Researcher: A histidine follows a proline in a loop of the target, the ATP synthase epsilon chain from Mycoplasmatota, and a 69-residue minibinder sits against it.

The target sequence is MKISVVTPHGELYNEDIDYVVVSSKMNGEFAILKDHIPIISSIDVGYVKMVRDEKELFTVVINGVVEHSNNIVNVIAQEAHVGLSKTSALDHLNTVREERLAENKRRNVDFAKAERELKKNIKDAKAGKM

The starting binder is QILENITELTIRFEEEKDEDGNTIVKAIFEARDKNGNTFTLVFEAEGSGEASRRFFRALRRVFRRFLIQ

Predicted complex (target, then binder):
């Protein structure tokens, strides 16, 4: 079975794997083994444990989808981090989530400013300015 | 949500500009099973760049696998 982990910033992991365990706050925990039926799951905040030869890696995920069909697992996430432990990955994931939310607030403020400037430009164009 | 027996999968794209004038693409991904269970996810990334194109391609590939044949 193969796994691929992709974010908007790049591919984080692409390897052969024996099985995965998917865990999220909303959905709890489930495993995907070889020849599992097709399945798709959202992850709001959670992780994908990736097991190969009894060795574990964790992909922590904010806002992602996990899909399996034909022994290929795709993890596609807005934010993700691959690490050796859940604890360090979860701390990193919470930091990334907080930074993401702060960035969104800045964009919202910028949109409000842009709307005001657009209304002003329309008014000035009608008055023969600009 | 964990979904099997997918009956509906949609992906649509919206564009907007950031404060520097760069195009930001939002991908709205929605899945629904035969029992009416559903989830919606919103992803966003720059409209240009190799990593962003690969990300959106990966999303479209999931859509195509379940659309069907």
């Amino acid at each position: 079975m193969k796994i691929s982990v992709v974010t908007p910033h790049g591919e984080l992991y692409n390897e052969d794997i024996d099985y995965v365990v998917v865990s999220s706050k909303m959905n709890g925990e489930f495993a995907i083994l070889k020849d599992h039926i097709p399945i798709i799951s959202s992850i709001d905040v959670g992780y994908v444990k990736m097991v190969r030869d009894e060795k574990e890696l964790f992909t922590v995920v904010i806002n992602g989808v996990v899909e399996h069909s034909n022994n290929i697992v795709n993890v596609i996430a807005q934010e993700a981090h691959v690490g050796l432990s859940k604890t360090s990955a979860l701390d990193h994931l919470n930091t990334v989530r907080e930074e993401r939310l702060a960035e969104n607030k800045r964009r919202n403020v910028d949109f409000a400013k842009a709307e005001r400037e657009l209304k002003k430009n329309i008014k000035d164009a009608k008055a023969g300015k600009m | 949500q964990i979904l099997e027996n997918i009956t509906e999968l949609t992906i649509r794209f919206e564009e907007e500009k950031d404060e520097d004038g760069n195009t930001i693409v939002k991908a709205i991904f929605e899945a629904r099973d035969k029992n009416g269970n559903t989830f919606t996810l919103v992803f966003e990334a720059e409209g240009s760049g190799e990593a962003s194109r690969r990300f959106f391609r990966a999303l479209r590939r999931v859509f195509r696998r379940f659309l069907i044949q």

Modeller: All structures and binding changes here are computed, reflecting how a structure prediction model rates each interface, and none is measured.

Researcher: What do Glu44Asn, in the binder's third strand, and Val62Tyr, in its helix, do?

Modeller: This design is predicted to bind much more weakly. Asn44 loses the salt bridge to target Arg100. The bulky Tyr62 leaves target Glu67 for Ser4, Val6 and Glu11, and the binder shifts. Either replacement could be responsible.

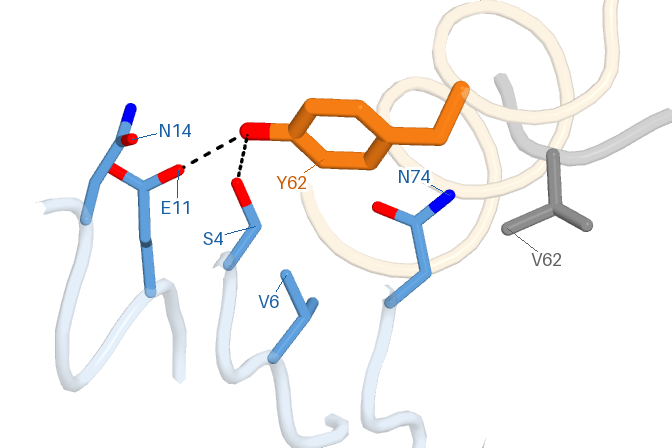
Val62Tyr near target Ser4, Val6 and Glu11, with the old side chain gray, the new orange and target residues blue. Throughout, dashed lines are the polar contacts of just the one model drawn; the discussion ignores those that don't recur across predictions.

Researcher: And Gln1Asn at the N-terminus, with Phe55Asp in the helix?

Modeller: The calculation strongly disfavors them. Asn1 keeps the same backbone hydrogen bonds. Phe55 covers target Val6, Thr7, Pro8 and Ile76, whereas Asp55 reaches only Pro8. A short, charged side chain probably suits that largely nonpolar patch poorly.

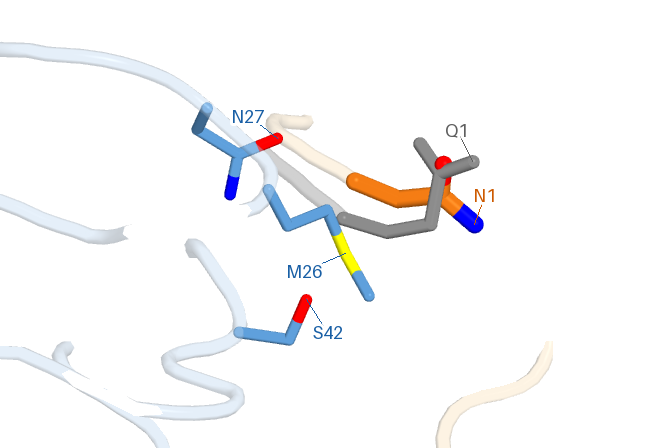
Gln1Asn beside target Met26, Asn27 and Ser42.

Researcher: What about Ile11Leu in the first strand and Arg60Met in the helix?

Modeller: They are predicted to boost binding, and both stay, making this the best design so far. Neither position steadily touches the target before or after, so contacts do not explain the gain.

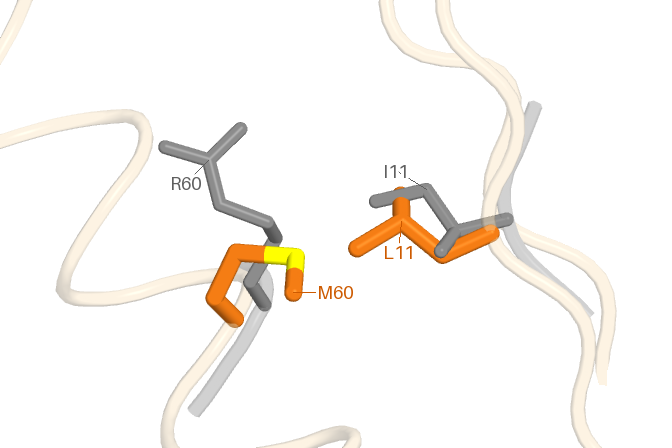
Ile11Leu and Arg60Met, with no target residue close enough to draw.

Researcher: Suppose the third strand takes Phe39Leu and Leu41His.

Modeller: That is expected to be a weaker binder. Leu39 retains the ring's contacts with target Ile40, Ser41 and Ser42. His41 gains a hydrogen bond to target Asn63 but leaves Ser42. Reduced nonpolar packing may outweigh the new bond.

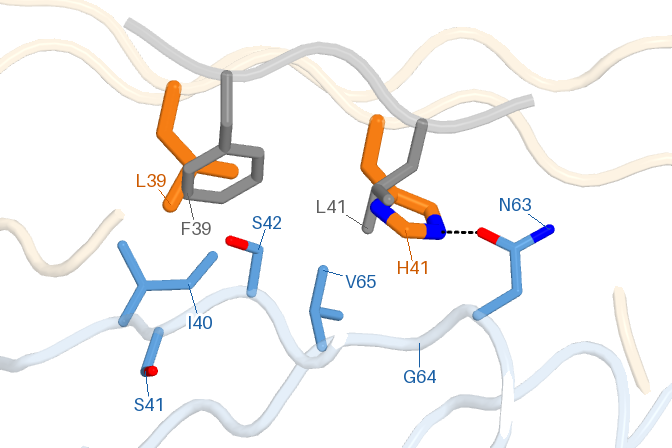
Leu41His and Phe39Leu by target Ile40, Ser42 and Asn63.

Researcher: How do Phe29Gly, in the second strand, and Leu59Pro, in the helix, fare?

Modeller: They are predicted to diminish binding sharply. The original residues rest on target Ile40 and Ile76 respectively, but the variant cannot be placed reliably. Glycine removes a side chain and proline disrupts helices, so the fold itself may suffer.

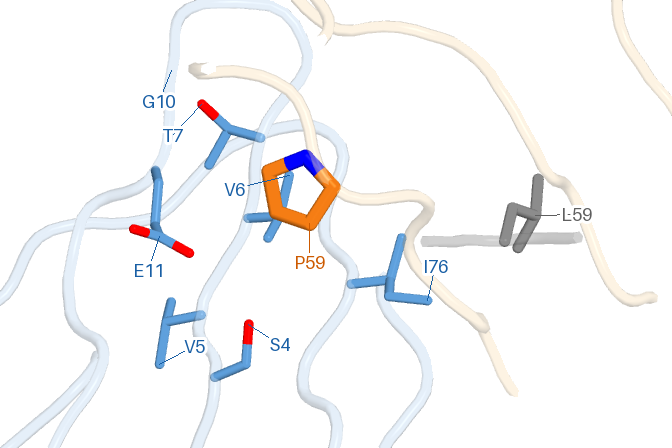
Leu59Pro overlaid on the earlier pose, near target Val6 and Ile76.

Researcher: What happens with Phe43Trp, in the third strand, and Phe55Arg?

Modeller: The design is strongly disfavored. Trp43 trades target Gly64 and Ala77 for Asn63 and Ile76 as the binder shifts. Arg55 holds only target Pro8, suggesting that a positive charge fits this patch poorly too.

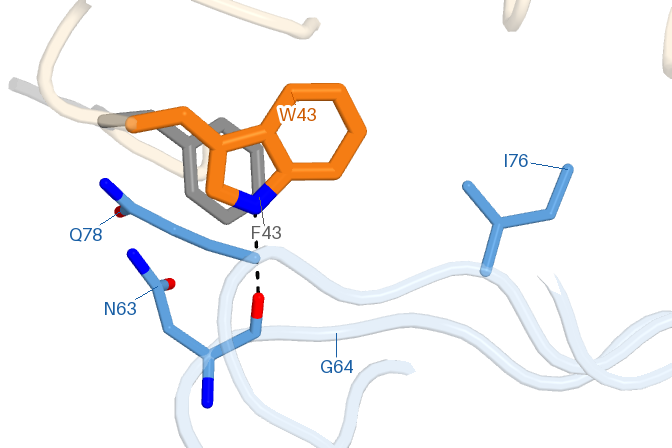
Phe43Trp among target Asn63, Gly64, Ile76 and Gln78.

Researcher: Take Phe29Trp and Ala31Gln, both in the second strand.

Modeller: The binder is predicted to bind more tightly, so both carry forward. The larger ring keeps target Ile40 and adds Val65, while Gln31 hydrogen-bonds to target Ser42, where alanine had no steady contact. These gains plausibly outweigh the hydrogen bonds that binder Gln1 loses as the pose shifts.

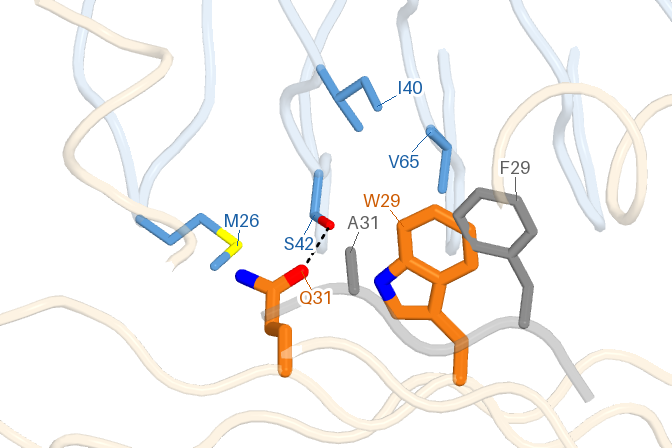
Phe29Trp and Ala31Gln against target Ile40, Ser42 and Val65.

Researcher: What if Gln31Ala accompanies Leu41Lys?

Modeller: Expect a much weaker binder than the best design so far. Ala31 forfeits the bond to target Ser42. Lys41 leaves target Asn63 and forms a salt bridge with Asp44, but binder Trp29 comes off target Ile40 and binder Phe39 off target Met26 and Asp44. The bridge apparently cannot compensate.

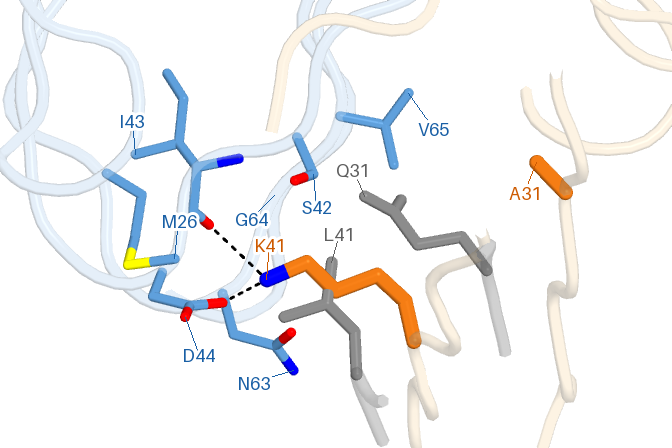
Leu41Lys and Gln31Ala near target Ser42, Ile43 and Asp44.

Researcher: And Phe43Tyr with Leu59Met?

Modeller: These are predicted to diminish binding greatly, though the contacts do not show why. Tyr43 keeps target Asn63, Gly64 and Gln78 and adds Ala77, and Met59 still touches target Ile76.

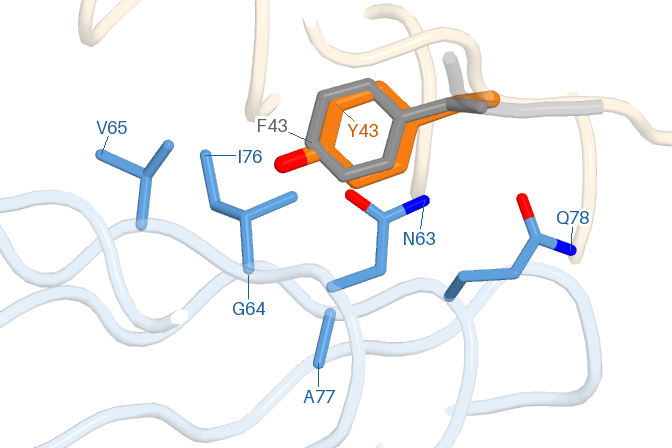
Phe43Tyr beside target Asn63, Gly64, Ala77 and Gln78.

Researcher: How about Trp29Glu, with Arg65Asn late in the helix?

Modeller: The calculation disfavors this heavily, and the binder sits differently. Glu29 abandons the nonpolar target residues Ile40 and Val65. Asn65, short and neutral, loses arginine's salt bridge to target Glu67 and hydrogen bond to Ser69. Both losses probably matter.

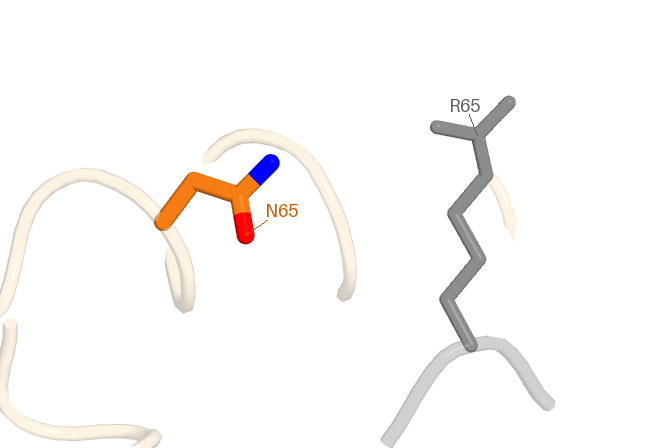
Arg65Asn, with no target residue close enough to draw.

Researcher: Consider Phe43Arg, Phe55Ile and, near the helix end, Phe66Tyr.

Modeller: That design is predicted to bind far more weakly. The original rings cover target Gly64, Pro8 and Ile40 respectively, among other residues. With no trustworthy placement for the variant, the new contacts are unknown.

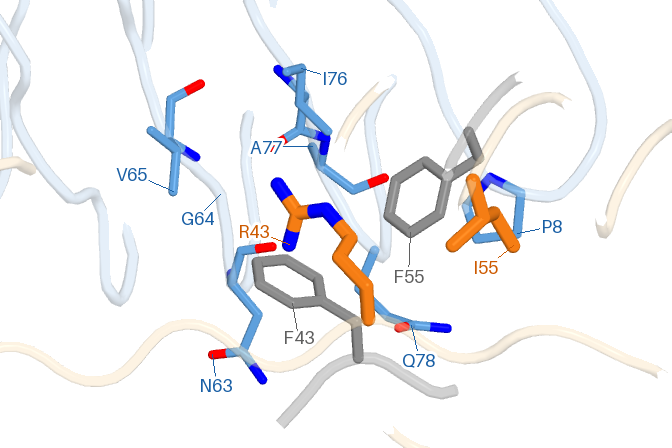
Phe55Ile and Phe43Arg overlaid on the earlier pose, near target Pro8, Gly64 and Ile76.

Researcher: What of Leu41Tyr and Phe55Val?

Modeller: A much weaker binder is expected. Tyr41 adds target Ser42 and Asp44 to Asn63, while binder Phe39 loses those same two, perhaps crowded out. Val55 is nonpolar but smaller than the ring, and no longer reaches target Ala77.

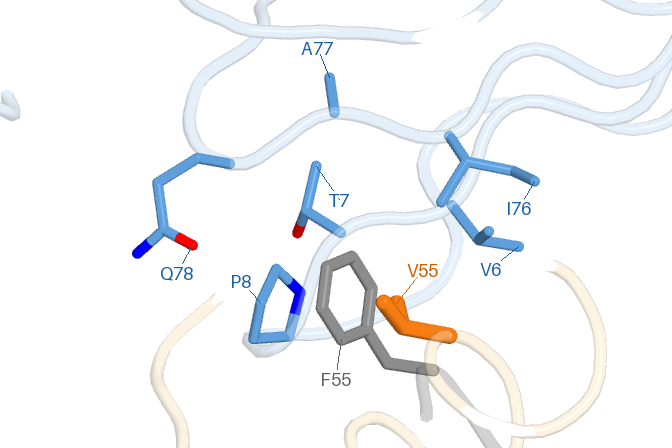
Phe55Val facing target Val6, Pro8, Ile76 and Ala77.

Researcher: Suppose the helix carries Arg54Asn, Phe55Ile and Arg65Gln.

Modeller: The trio is strongly disfavored. The salt bridges to target Glu11 and Glu67 both disappear, as neutral amides cannot pair charges. Ile55 also loses target Val6 and Ala77, so the blame cannot be apportioned.

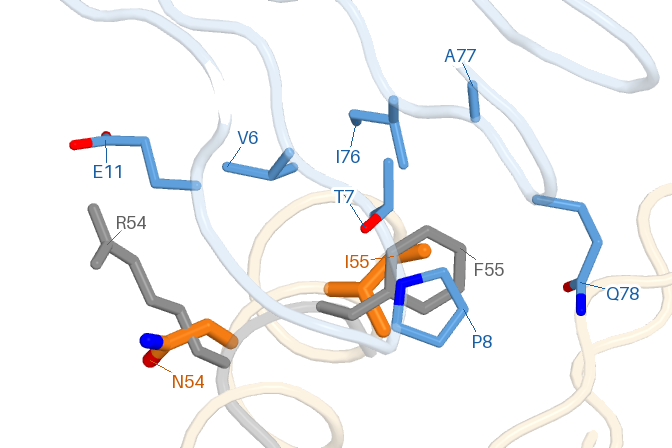
Phe55Ile and Arg54Asn near target Val6, Glu11 and Ile76.

Researcher: And Gln1Ser with Leu3Ala in the N-terminal loop?

Modeller: These are predicted to boost binding and join the best design so far. Ser1 meets target Phe30, whereas glutamine only grazes Ile37. Position 3 keeps target Ile39 and swaps Pro38 for Phe30. Smaller side chains may let the loop settle more comfortably.

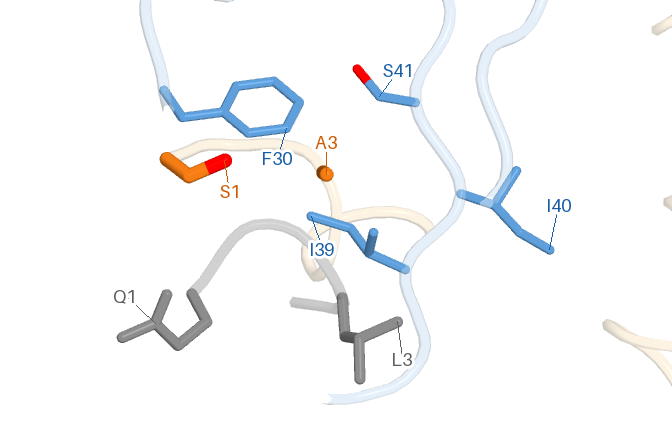
Leu3Ala and Gln1Ser by target Phe30 and Ile39.

Researcher: What do Asp20Leu, in a loop, and Phe66His bring?

Modeller: Predicted binding is about the same, and neither is kept. Leu20 finds a new partner in target Phe111, and His66 adds a hydrogen bond to target Glu67 while keeping Ile40. Other contacts slip, including binder Ile6 on target Ile40, possibly cancelling the gains.

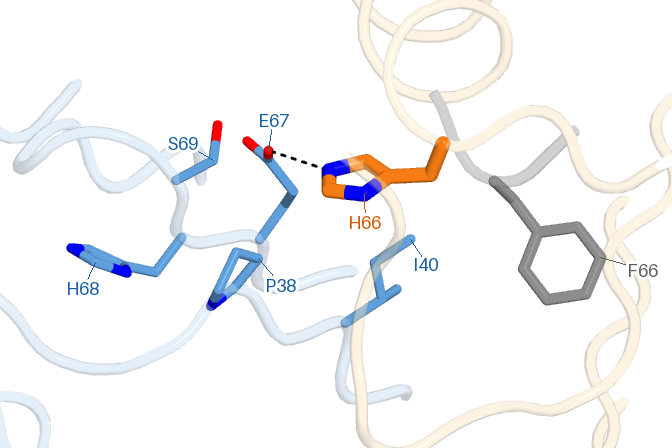
Phe66His near target Ile40 and Glu67.

Researcher: How about Leu41Gln and Glu46Pro in the third strand, with Phe56Leu in the helix?

Modeller: The calculation favors them, and all three stay. Gln41 remains against target Asn63 and hydrogen-bonds to Ser42 and the Gly64 backbone. Its flexible, neutral amide may fit where histidine, lysine and tyrosine seem not to. Pro46 gains contact with target His9, while position 56 has no steady partner either way. No single replacement can claim the credit.

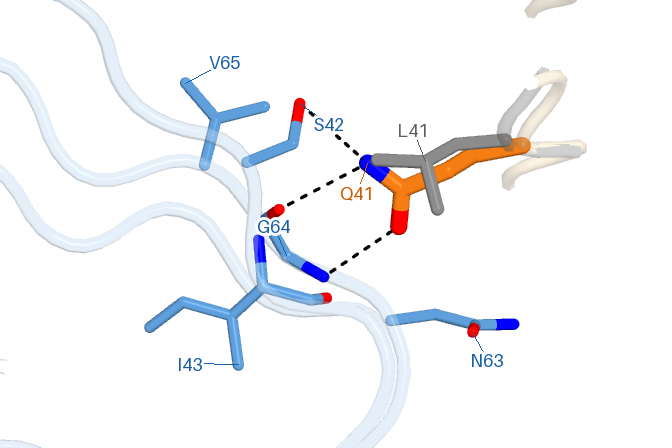
Leu41Gln among target Ser42, Asn63 and Gly64.

Researcher: What about Phe55Trp and Phe66Trp?

Modeller: Predicted binding hardly changes, so the best design so far stands. Trp55 keeps all of phenylalanine's partners and hydrogen-bonds to the backbone of target Ala77, suggesting that the patch accepts another large aromatic. Trp66 leans more fully on target Ile40, but binder Arg54 loses some packing.

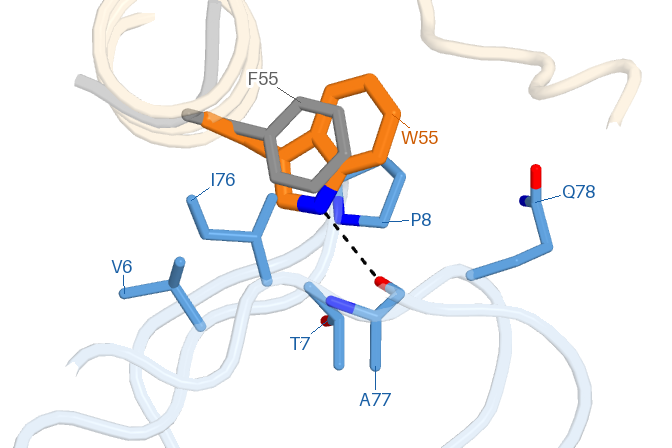
Phe55Trp over target Val6, Pro8, Ile76 and Ala77.

Researcher: And Phe43Ser with Ala51Met in the helix?

Modeller: They are predicted to diminish binding severely. Ser43 only brushes target Asn63 and Gln78 and loses Gly64. Met51 extends from target His9 to Gly10 and Glu11, yet the backbone hydrogen bond between binder Ser52 and target Pro8 breaks. Lost ring packing and a crowded target loop may both contribute.

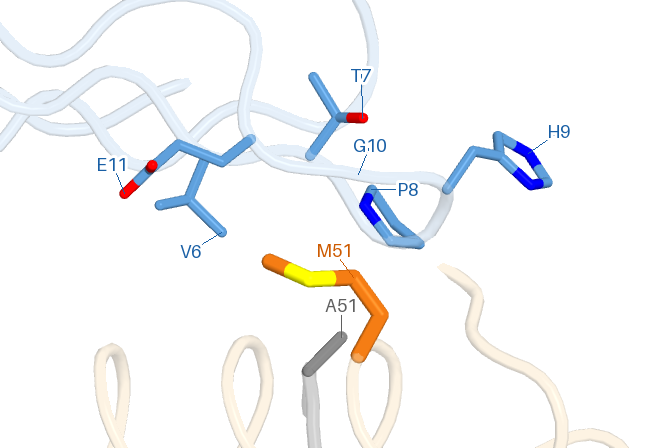
Ala51Met beside target His9, Gly10 and Glu11.

Researcher: What comes of Glu4Ala and Glu19Gly, both in loops, with Phe55Ile?

Modeller: This is expected to be a much weaker binder. Glu4 has no steady contact to lose, and Glu19 merely skims target Phe111. Ile55 gives up target Val6, Ile76 and Ala77, and several binder neighbors release target Pro8 and His9. The missing ring is the likeliest cause.

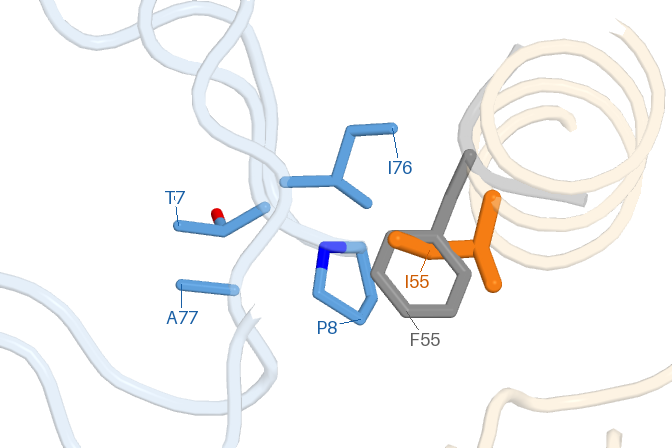
Phe55Ile near target Thr7, Pro8, Ile76 and Ala77.

Researcher: Which design is best overall?

Modeller: The one combining Gln1Ser, Leu3Ala, Ile11Leu, Phe29Trp, Ala31Gln, Leu41Gln, Glu46Pro, Phe56Leu and Arg60Met. It is predicted to bind far more tightly than the start, with a confidently modelled interface.

Its sequence is SIAENITELTLRFEEEKDEDGNTIVKAIWEQRDKNGNTFTQVFEAPGSGEASRRFLRALMRVFRRFLIQ

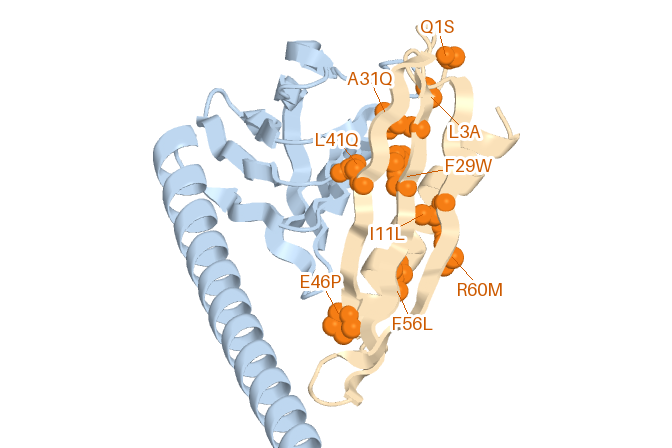
The final complex, with the target pale blue, the binder pale orange and changed side chains as orange spheres.

Researcher: What does this target want from a binder?

Modeller: The predictions favor a large aromatic at binder position 55, covering target Val6, Thr7, Pro8, Ile76 and Ala77. They also favor phenylalanine at 43, against target Asn63, Gly64 and Gln78, and tryptophan at 29, on target Ile40 and Val65. Glutamines at 31 and 41 supply hydrogen bonds to target Ser42, and arginines at 54 and 65 pair with target Glu11 and Glu67. Compact residues at 46 and 51 appear to suit target His9.

Because the replacements come in groups, each preference is an inference. The calculations argue against small, branched or charged side chains at 55, glycine or glutamate at 29, proline within the helix, and even close substitutes for Phe43. They also discourage gaining one contact at the cost of the packing around it.